Designing an antibody against an LXG domain from Isobaculum melis

An arginine stands out on a helical face of our target, with a leucine and a valine about a turn to one side and a glutamate a turn to the other. The target is the LXG domain of a WXG superfamily protein from Isobaculum melis, and the binder is an antibody Fv.

Target sequence: MGHTYDFCTTMVNKWCGMIDDAMTSVSKEVSDMDFDNVVQREQMEEYLNEYLVTCRNFQEALRAYYFK

Starting design: VH: EVQLVESGGGLVQPGGSLRLSCAASGYTNDFDFMNWVRQAPGKGLEWVGWIIETYRLKTYAADFKRRFTFSLDTSKSTAYLQMNSLRAEDTAVYYCAKDLNWDGYYPPRMNVWGQGTLVTVSS VL: DIQMTQSPSSLSASVGDRVTITCSASQDIMPPLNWYQQKPGKAPKVLIYFASNLESGVPSRFSGSGSGTDFTLTISSLQPEDFATYYCQQTFRSRQTFGQGTKVEIK

Folding the sequences together gives this model.
Amino acid sequence: MGHTYDFCTTMVNKWCGMIDDAMTSVSKEVSDMDFDNVVQREQMEEYLNEYLVTCRNFQEALRAYYFK
Amino acid sequence: EVQLVESGGGLVQPGGSLRLSCAASGYTNDFDFMNWVRQAPGKGLEWVGWIIETYRLKTYAADFKRRFTFSLDTSKSTAYLQMNSLRAEDTAVYYCAKDLNWDGYYPPRMNVWGQGTLVTVSS
Amino acid sequence: DIQMTQSPSSLSASVGDRVTITCSASQDIMPPLNWYQQKPGKAPKVLIYFASNLESGVPSRFSGSGSGTDFTLTISSLQPEDFATYYCQQTFRSRQTFGQGTKVEIK
């Protein structure tokens, strides 16, 4: 049980780290984009915000499933 | 062990500006995000927004988006809330709060809070 | 933005009572919902996160449940230190929102 728990913890942290890397990469790309106007920029930032929140909620769902 | 201390509150006239600080102590890892929450006297909690330096992202509740600005100074473990164009309805206790986590993988819940700093907007 | 409506706005209860507070969302949000306790003059304290997870150090008489739009905080046997105001918070969307609060008073 203990080493099985340790293995699950390691794998969940790895999966969550891959999601963090994706979030960082996408955030950097959006920050570097050139927009035609304020409205276009704000819309893209809204999409990014919701993507990031969804990613974080998925990470929590993974942890809740494996560490409850 | 981790403590958050807000400062910079006070009396300001309508239309004025004020900068709040939130200093963290006892924090051993990267200082990369902060929530701001306010509470008007006798009223409930209102989320103002958050800043996440790792993602270069700031999210504001709609009422504050064009008047308030968040920033972080990671070298001083301090978050800032710049408030402009203040109105009487901005009178509130302002809290900073954050989720403590080991490695940044937990979703934000606010499990450590400062004690708050009062902002009063009055003629 | 997602509206969070708490019920009741206030209640009176005696020590030992079972207390139930509800929080309704204007759209489906499960499970990113937190519950906080706040005593007068103090900062809020998280009790429950992700709808049903008990925060470390919070007494087991507190529990959370719910699905979709309707969420419940339950205090199984109210203690003198539980007289406070309780708030729910959705973190399902990027713009987070709190319920208006439920004040629990001594009867």

That arginine is target R56. Numbering runs sequentially along each chain, rather than by an antibody convention. However plausible they look, all structures and binding effects here are computed, not measured. Each candidate is made from the reference, the best design so far, and compared with it.

Candidate 1. The starting design has no reliable modelled pose, so we cannot say what its residues touch. Take heavy-chain R56→V in CDR-H2 with heavy-chain D103→L, Y106→S and P107→E in CDR-H3. Does this candidate bind better or worse than the reference? Prediction: worse. The pose remains unresolved, leaving no contacts to explain the drop or single out a swap. We keep the starting design.

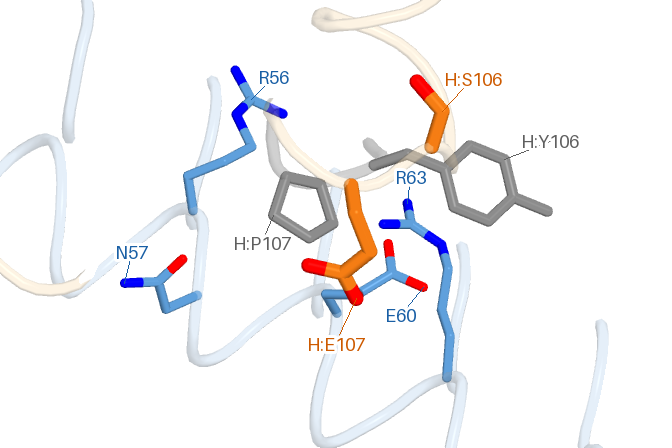
Heavy-chain Y106→S and P107→E, with old side chains in gray, new ones in orange, and target R56, N57, E60 and R63 in blue. These views use one predicted model apiece and draw its polar contacts as dashes; a bond that most other predictions lack is treated as absent in the text.

Candidate 2. Now take light-chain F50→S in CDR-L2 with light-chain T91→E, S94→I and R95→F in CDR-L3, again with the original contacts unknown. Are they likely to strengthen binding? Prediction: no, they probably weaken it. There is still no dependable pose to tell us why, and the swaps are dropped.

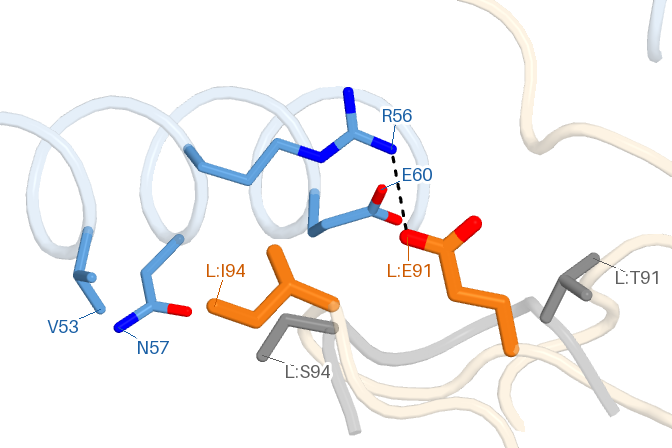
Light-chain S94→I and T91→E with target V53, R56, N57 and E60, the old binder overlaid on the new pose.

Candidate 3. Light-chain S94→K alone replaces a small hydroxyl side chain, whose partners we cannot yet see, with a long, positive one. Which way does affinity move? Prediction: downward. The position may prefer something small, though without a settled pose that is a guess. The serine stays.

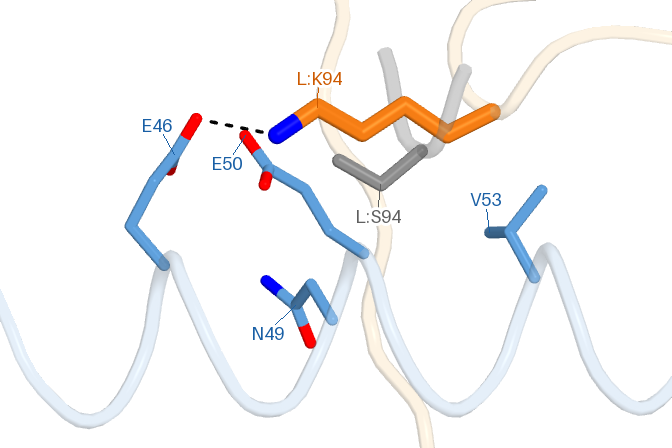
Light-chain S94→K with target E46, N49, E50 and V53.

Candidate 4. Light-chain Y49→F removes a hydroxyl from a framework residue with no established contacts. True or false: candidate and reference bind about equally? Prediction: true. The pose is as uncertain as before, and the hydroxyl seems to matter little in this background. The reference is unchanged.

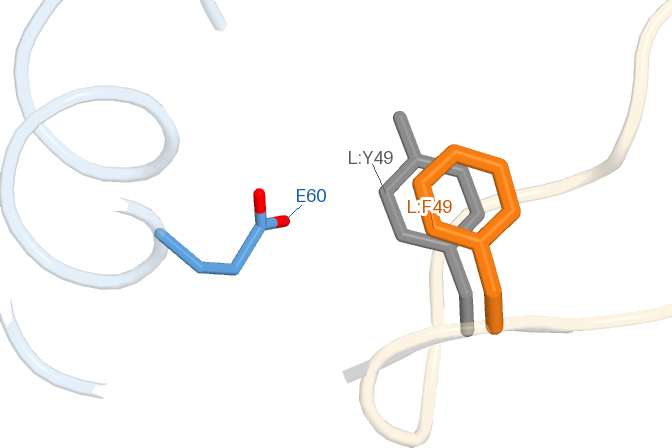
Light-chain Y49→F with target E60.

Candidate 5. Heavy-chain I52→T puts a smaller, more polar residue in CDR-H2, where the isoleucine's contacts are unknown. Is binding better or worse? Prediction: neither, it is about the same. The threonine makes no lasting contact with the target, which may explain the indifference. We do not keep it.

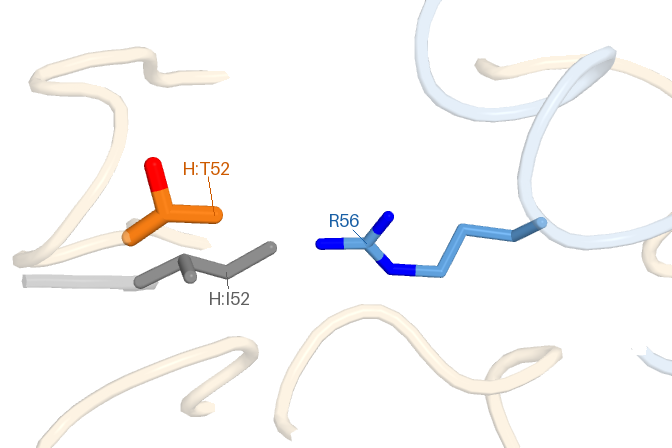
Heavy-chain I52→T with target R56.

Candidate 6. Light-chain E55→Y exchanges a CDR-L2 glutamate, also without known partners, for a neutral aromatic residue. Is that likely to strengthen binding? Prediction: yes, and by a wide margin. The antibody now has a pose we can read, yet the tyrosine has no steady contact with the target, so direct contacts do not explain the gain. Perhaps shedding a negative charge helps against an acidic target, or the ring steadies nearby loops. This becomes the reference.

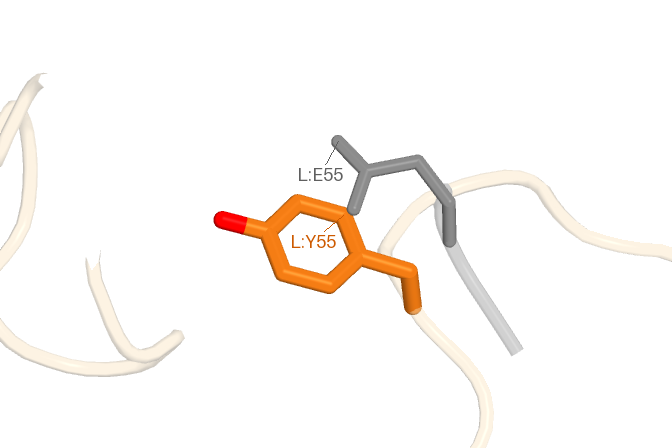
Light-chain E55→Y, with no target residue near enough to draw.

Candidate 7. Consider heavy-chain R56→S, L57→K and R109→S with light-chain F92→S. In the reference, heavy-chain R56 grazes target S31, and heavy-chain L57 rests against target E45, L48 and N49. Heavy-chain R109 hydrogen-bonds to target N57 and forms a salt bridge with target E60, though it lies near the like charge of target R56. Light-chain F92 brushes target V53 and N57. Where does affinity go? Prediction: sharply downward. Both heavy-chain serines lack steady contacts, the lysine lies against target L48 and L52, and light-chain S92 makes a backbone hydrogen bond with target N57. The pose shifts, and heavy-chain Y55, T59 and K65 lose target L52, N49 and E42, respectively. Losing polar anchors is a plausible cause, but no swap can be blamed alone. All are discarded.

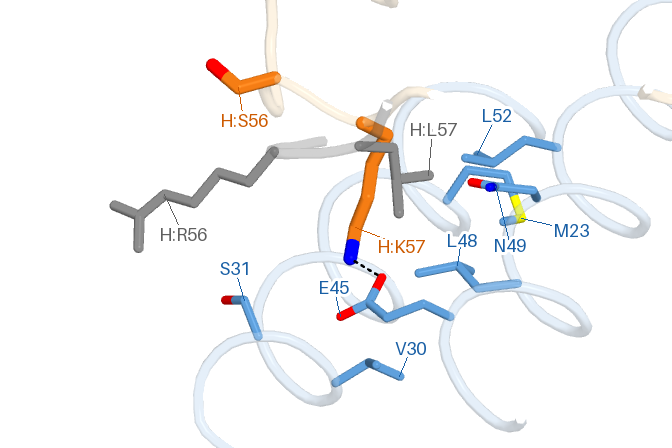
Heavy-chain L57→K and R56→S with target residues including S31, E45, L48, N49 and L52.

Candidate 8. Heavy-chain Y106→T shrinks a CDR-H3 residue that only skims target R63. True or false: binding stays about equal? Prediction: false, the candidate binds worse. The threonine settles against target R56 and heavy-chain R56 against target S31, but heavy-chain W50 comes away from target V53. That hydrophobic contact may be worth more than those gained. We keep the tyrosine.

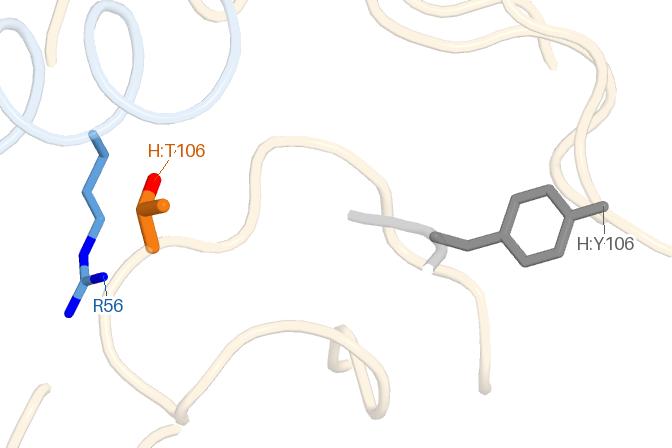
Heavy-chain Y106→T with target R56, the old binder overlaid on the new pose.

Candidate 9. Heavy-chain G104 makes a backbone hydrogen bond with target R63. What would you expect G104→Y to do to binding, if anything? Prediction: probably weaken it. The hydrogen bond disappears, and the tyrosine merely grazes target N13. Light-chain F50 and F92 gain contacts with target A64 and N57, while heavy-chain Y55 and K65 lose target S27 and E42. Glycine may permit a loop shape that a bulky residue cannot adopt, and it stays.

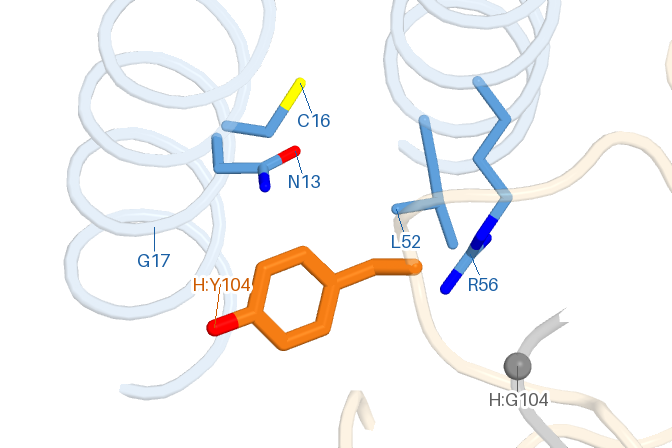
Heavy-chain G104→Y with target N13, C16, G17, L52 and R56, the old binder overlaid on the new pose.

Candidate 10. In the current reference, light-chain S94 sits against target N49 and hydrogen-bonds to target E50 through both backbone and side chain. Does the S94→R candidate bind better or worse? Prediction: far worse. An arginine beside a glutamate looks attractive, yet the antibody no longer finds a reliable pose. As with lysine earlier, a long side chain probably does not fit where serine makes its close hydrogen bonds. The reference stands.

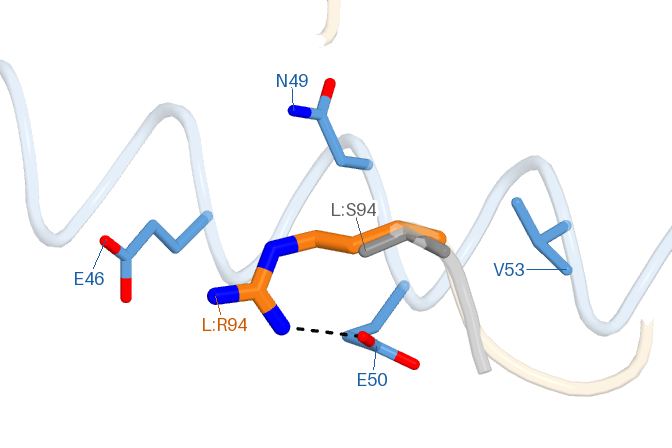
Light-chain S94→R with target E46, N49, E50 and V53.

Candidate 11. Take heavy-chain K58→A, P108→L and N111→S with light-chain Q96→F. Heavy-chain K58 lightly touches target N49, heavy-chain P108 brushes target R56, and the other two have no regular partner on the target. Is stronger binding likely? Prediction: yes. Heavy-chain L108 fits against target V53 and R56, and light-chain F96 also meets target V53, while the alanine and serine make no steady contact. Heavy-chain W50 and Y105 gain packing with target N49 and R63, and heavy-chain K65 forms a salt bridge with target E46. Burying the valine under nonpolar side chains is a likely reason, although no swap is tested alone. All four enter the new reference.

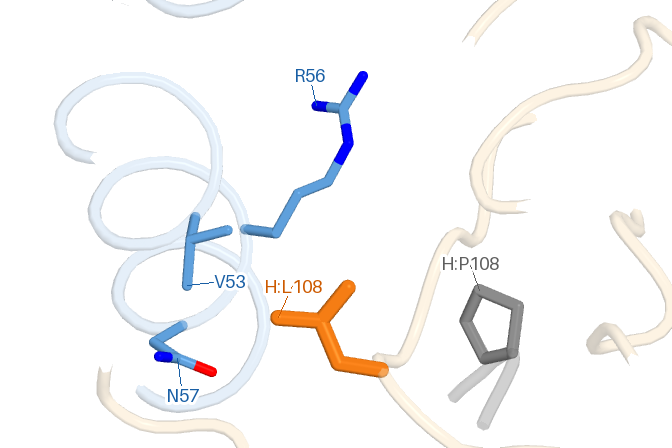
Heavy-chain P108→L with target V53, R56 and N57, the old binder overlaid on the new pose.

Candidate 12. Combine heavy-chain Y55→G, Y105→Q and Y106→S with light-chain S94→T. Of the heavy-chain tyrosines, Y55 covers target T24, S27 and L52, Y105 lies along target E60 and R63, and Y106 skims target R56. The serine hydrogen-bonds to target E50. Which way does affinity move? Prediction: downward. Heavy-chain G55 loses touch, Q105 makes a backbone hydrogen bond with target R63, and heavy-chain S106 just reaches that arginine. The threonine brushes target N49 and V53 without the serine's bonds. In a shifted pose, heavy-chain D99, W102 and R109 gain contacts, but salt bridges to target E42 and E46 vanish, as does heavy-chain L108's packing against target R56. The gains apparently cannot repay the lost rings and bonds, so we keep the reference.

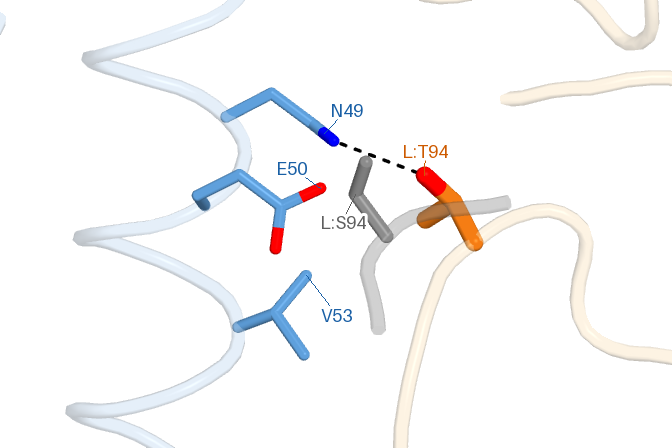
Light-chain S94→T with target N49, E50 and V53.

Candidate 13. Now try heavy-chain Y55→S, Y105→I, P107→G and L108→R. The tyrosines have the contacts just described, the proline has no steady one, and the leucine lies against target V53 and R56. True or false: candidate and reference bind about equally? Prediction: false, the candidate binds far worse. The pose shifts, with the serine keeping only target S27, the isoleucine only target R63, and the glycine staying out of contact. The new arginine lies along target R56, hydrogen-bonds to target N57 and pairs with target E60, but leaves V53. Polar gains seem a poor trade for nonpolar packing here, and a looser loop may add to the cost. None is carried forward.

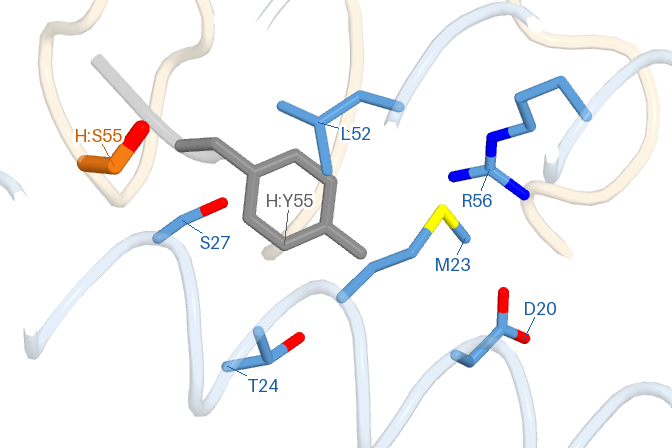
Heavy-chain Y55→S with target residues including M23, T24, S27 and L52.

Candidate 14. Heavy-chain I52 only just reaches target L52. What should I52→Y do to binding, if anything? Prediction: probably strengthen it. The ring now rests against that leucine, although heavy-chain K65 loses its salt bridge with target E46. The larger side chain plausibly fills space that isoleucine leaves open, which also fits the smaller threonine making little difference in the starting design. This becomes the reference.

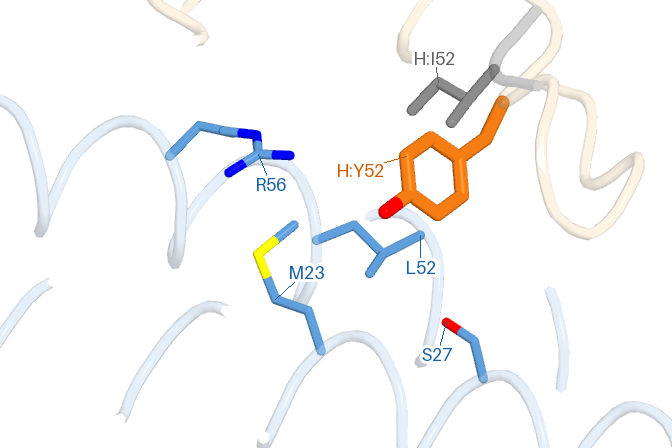
Heavy-chain I52→Y with target M23, S27, L52 and R56.

Candidate 15. Heavy-chain D30→E lengthens an acidic CDR-H1 residue that has no persistent target contact. Is binding better or worse? Prediction: neither, about the same. The glutamate finds no steady partner either and carries the same charge, so the target probably sees little change. We keep the aspartate.

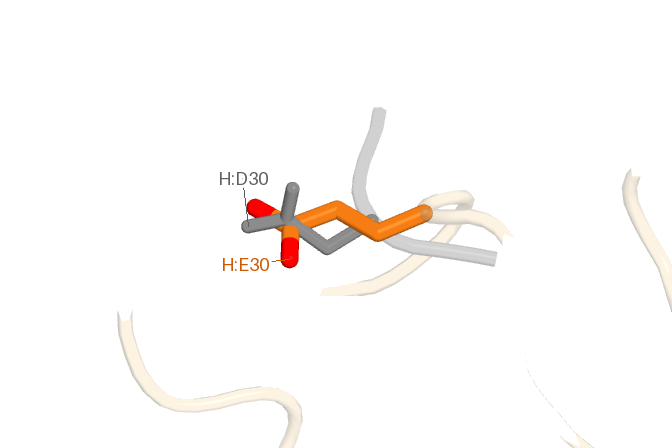
Heavy-chain D30→E, with no target residue near enough to draw.

The best design overall is candidate 14, carrying heavy-chain I52→Y, K58→A, P108→L and N111→S and light-chain E55→Y and Q96→F. It is predicted to bind far better than the start, with moderate confidence in the modelled interface.

Final design: VH: EVQLVESGGGLVQPGGSLRLSCAASGYTNDFDFMNWVRQAPGKGLEWVGWIYETYRLATYAADFKRRFTFSLDTSKSTAYLQMNSLRAEDTAVYYCAKDLNWDGYYPLRMSVWGQGTLVTVSS VL: DIQMTQSPSSLSASVGDRVTITCSASQDIMPPLNWYQQKPGKAPKVLIYFASNLYSGVPSRFSGSGSGTDFTLTISSLQPEDFATYYCQQTFRSRFTFGQGTKVEIK

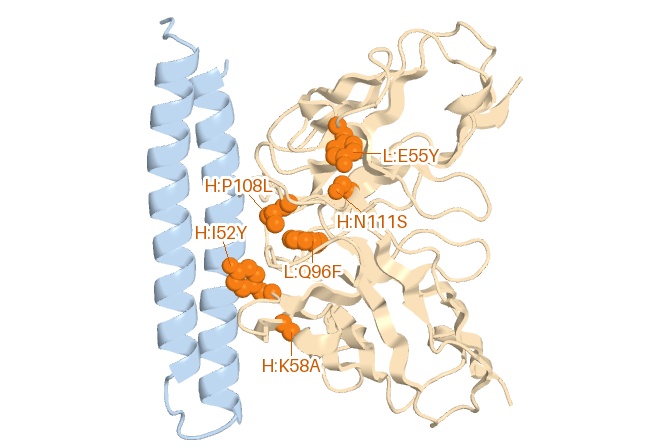
The whole final complex, with the target in pale blue, the binder in pale orange and side chains that differ from the start as orange spheres.

So what does this target want? The predictions favor aromatic and other nonpolar side chains over target L52 and V53, supplied by heavy-chain F33, W50, Y52 and L108 and light-chain F96. Target R56 takes a salt bridge from heavy-chain D32 and packing from heavy-chain Y106 and L108. Farther out, heavy-chain Y55 covers target T24, S27 and K28, heavy-chain L57 meets target E45 and L48, and the rings of heavy-chain Y105 and light-chain F50 lie against target E60.

Around this core, the predictions favor close polar contacts: a small serine at light-chain 94 for target E50, heavy-chain T59 and a backbone bond at heavy-chain A58 for target N49, a backbone bond at light-chain T91 for target N57, and heavy-chain R66 for target E42. They also prefer tyrosine to glutamate at light-chain 55, despite its lack of direct contact. They disfavor long, positive side chains at light-chain 94, a bulky ring at heavy-chain 104 and threonine at heavy-chain 106. Judging only from combined swaps, they also disfavor stripping the rings from heavy-chain Y55 and Y105 or putting positive charge in place of heavy-chain L57 and L108.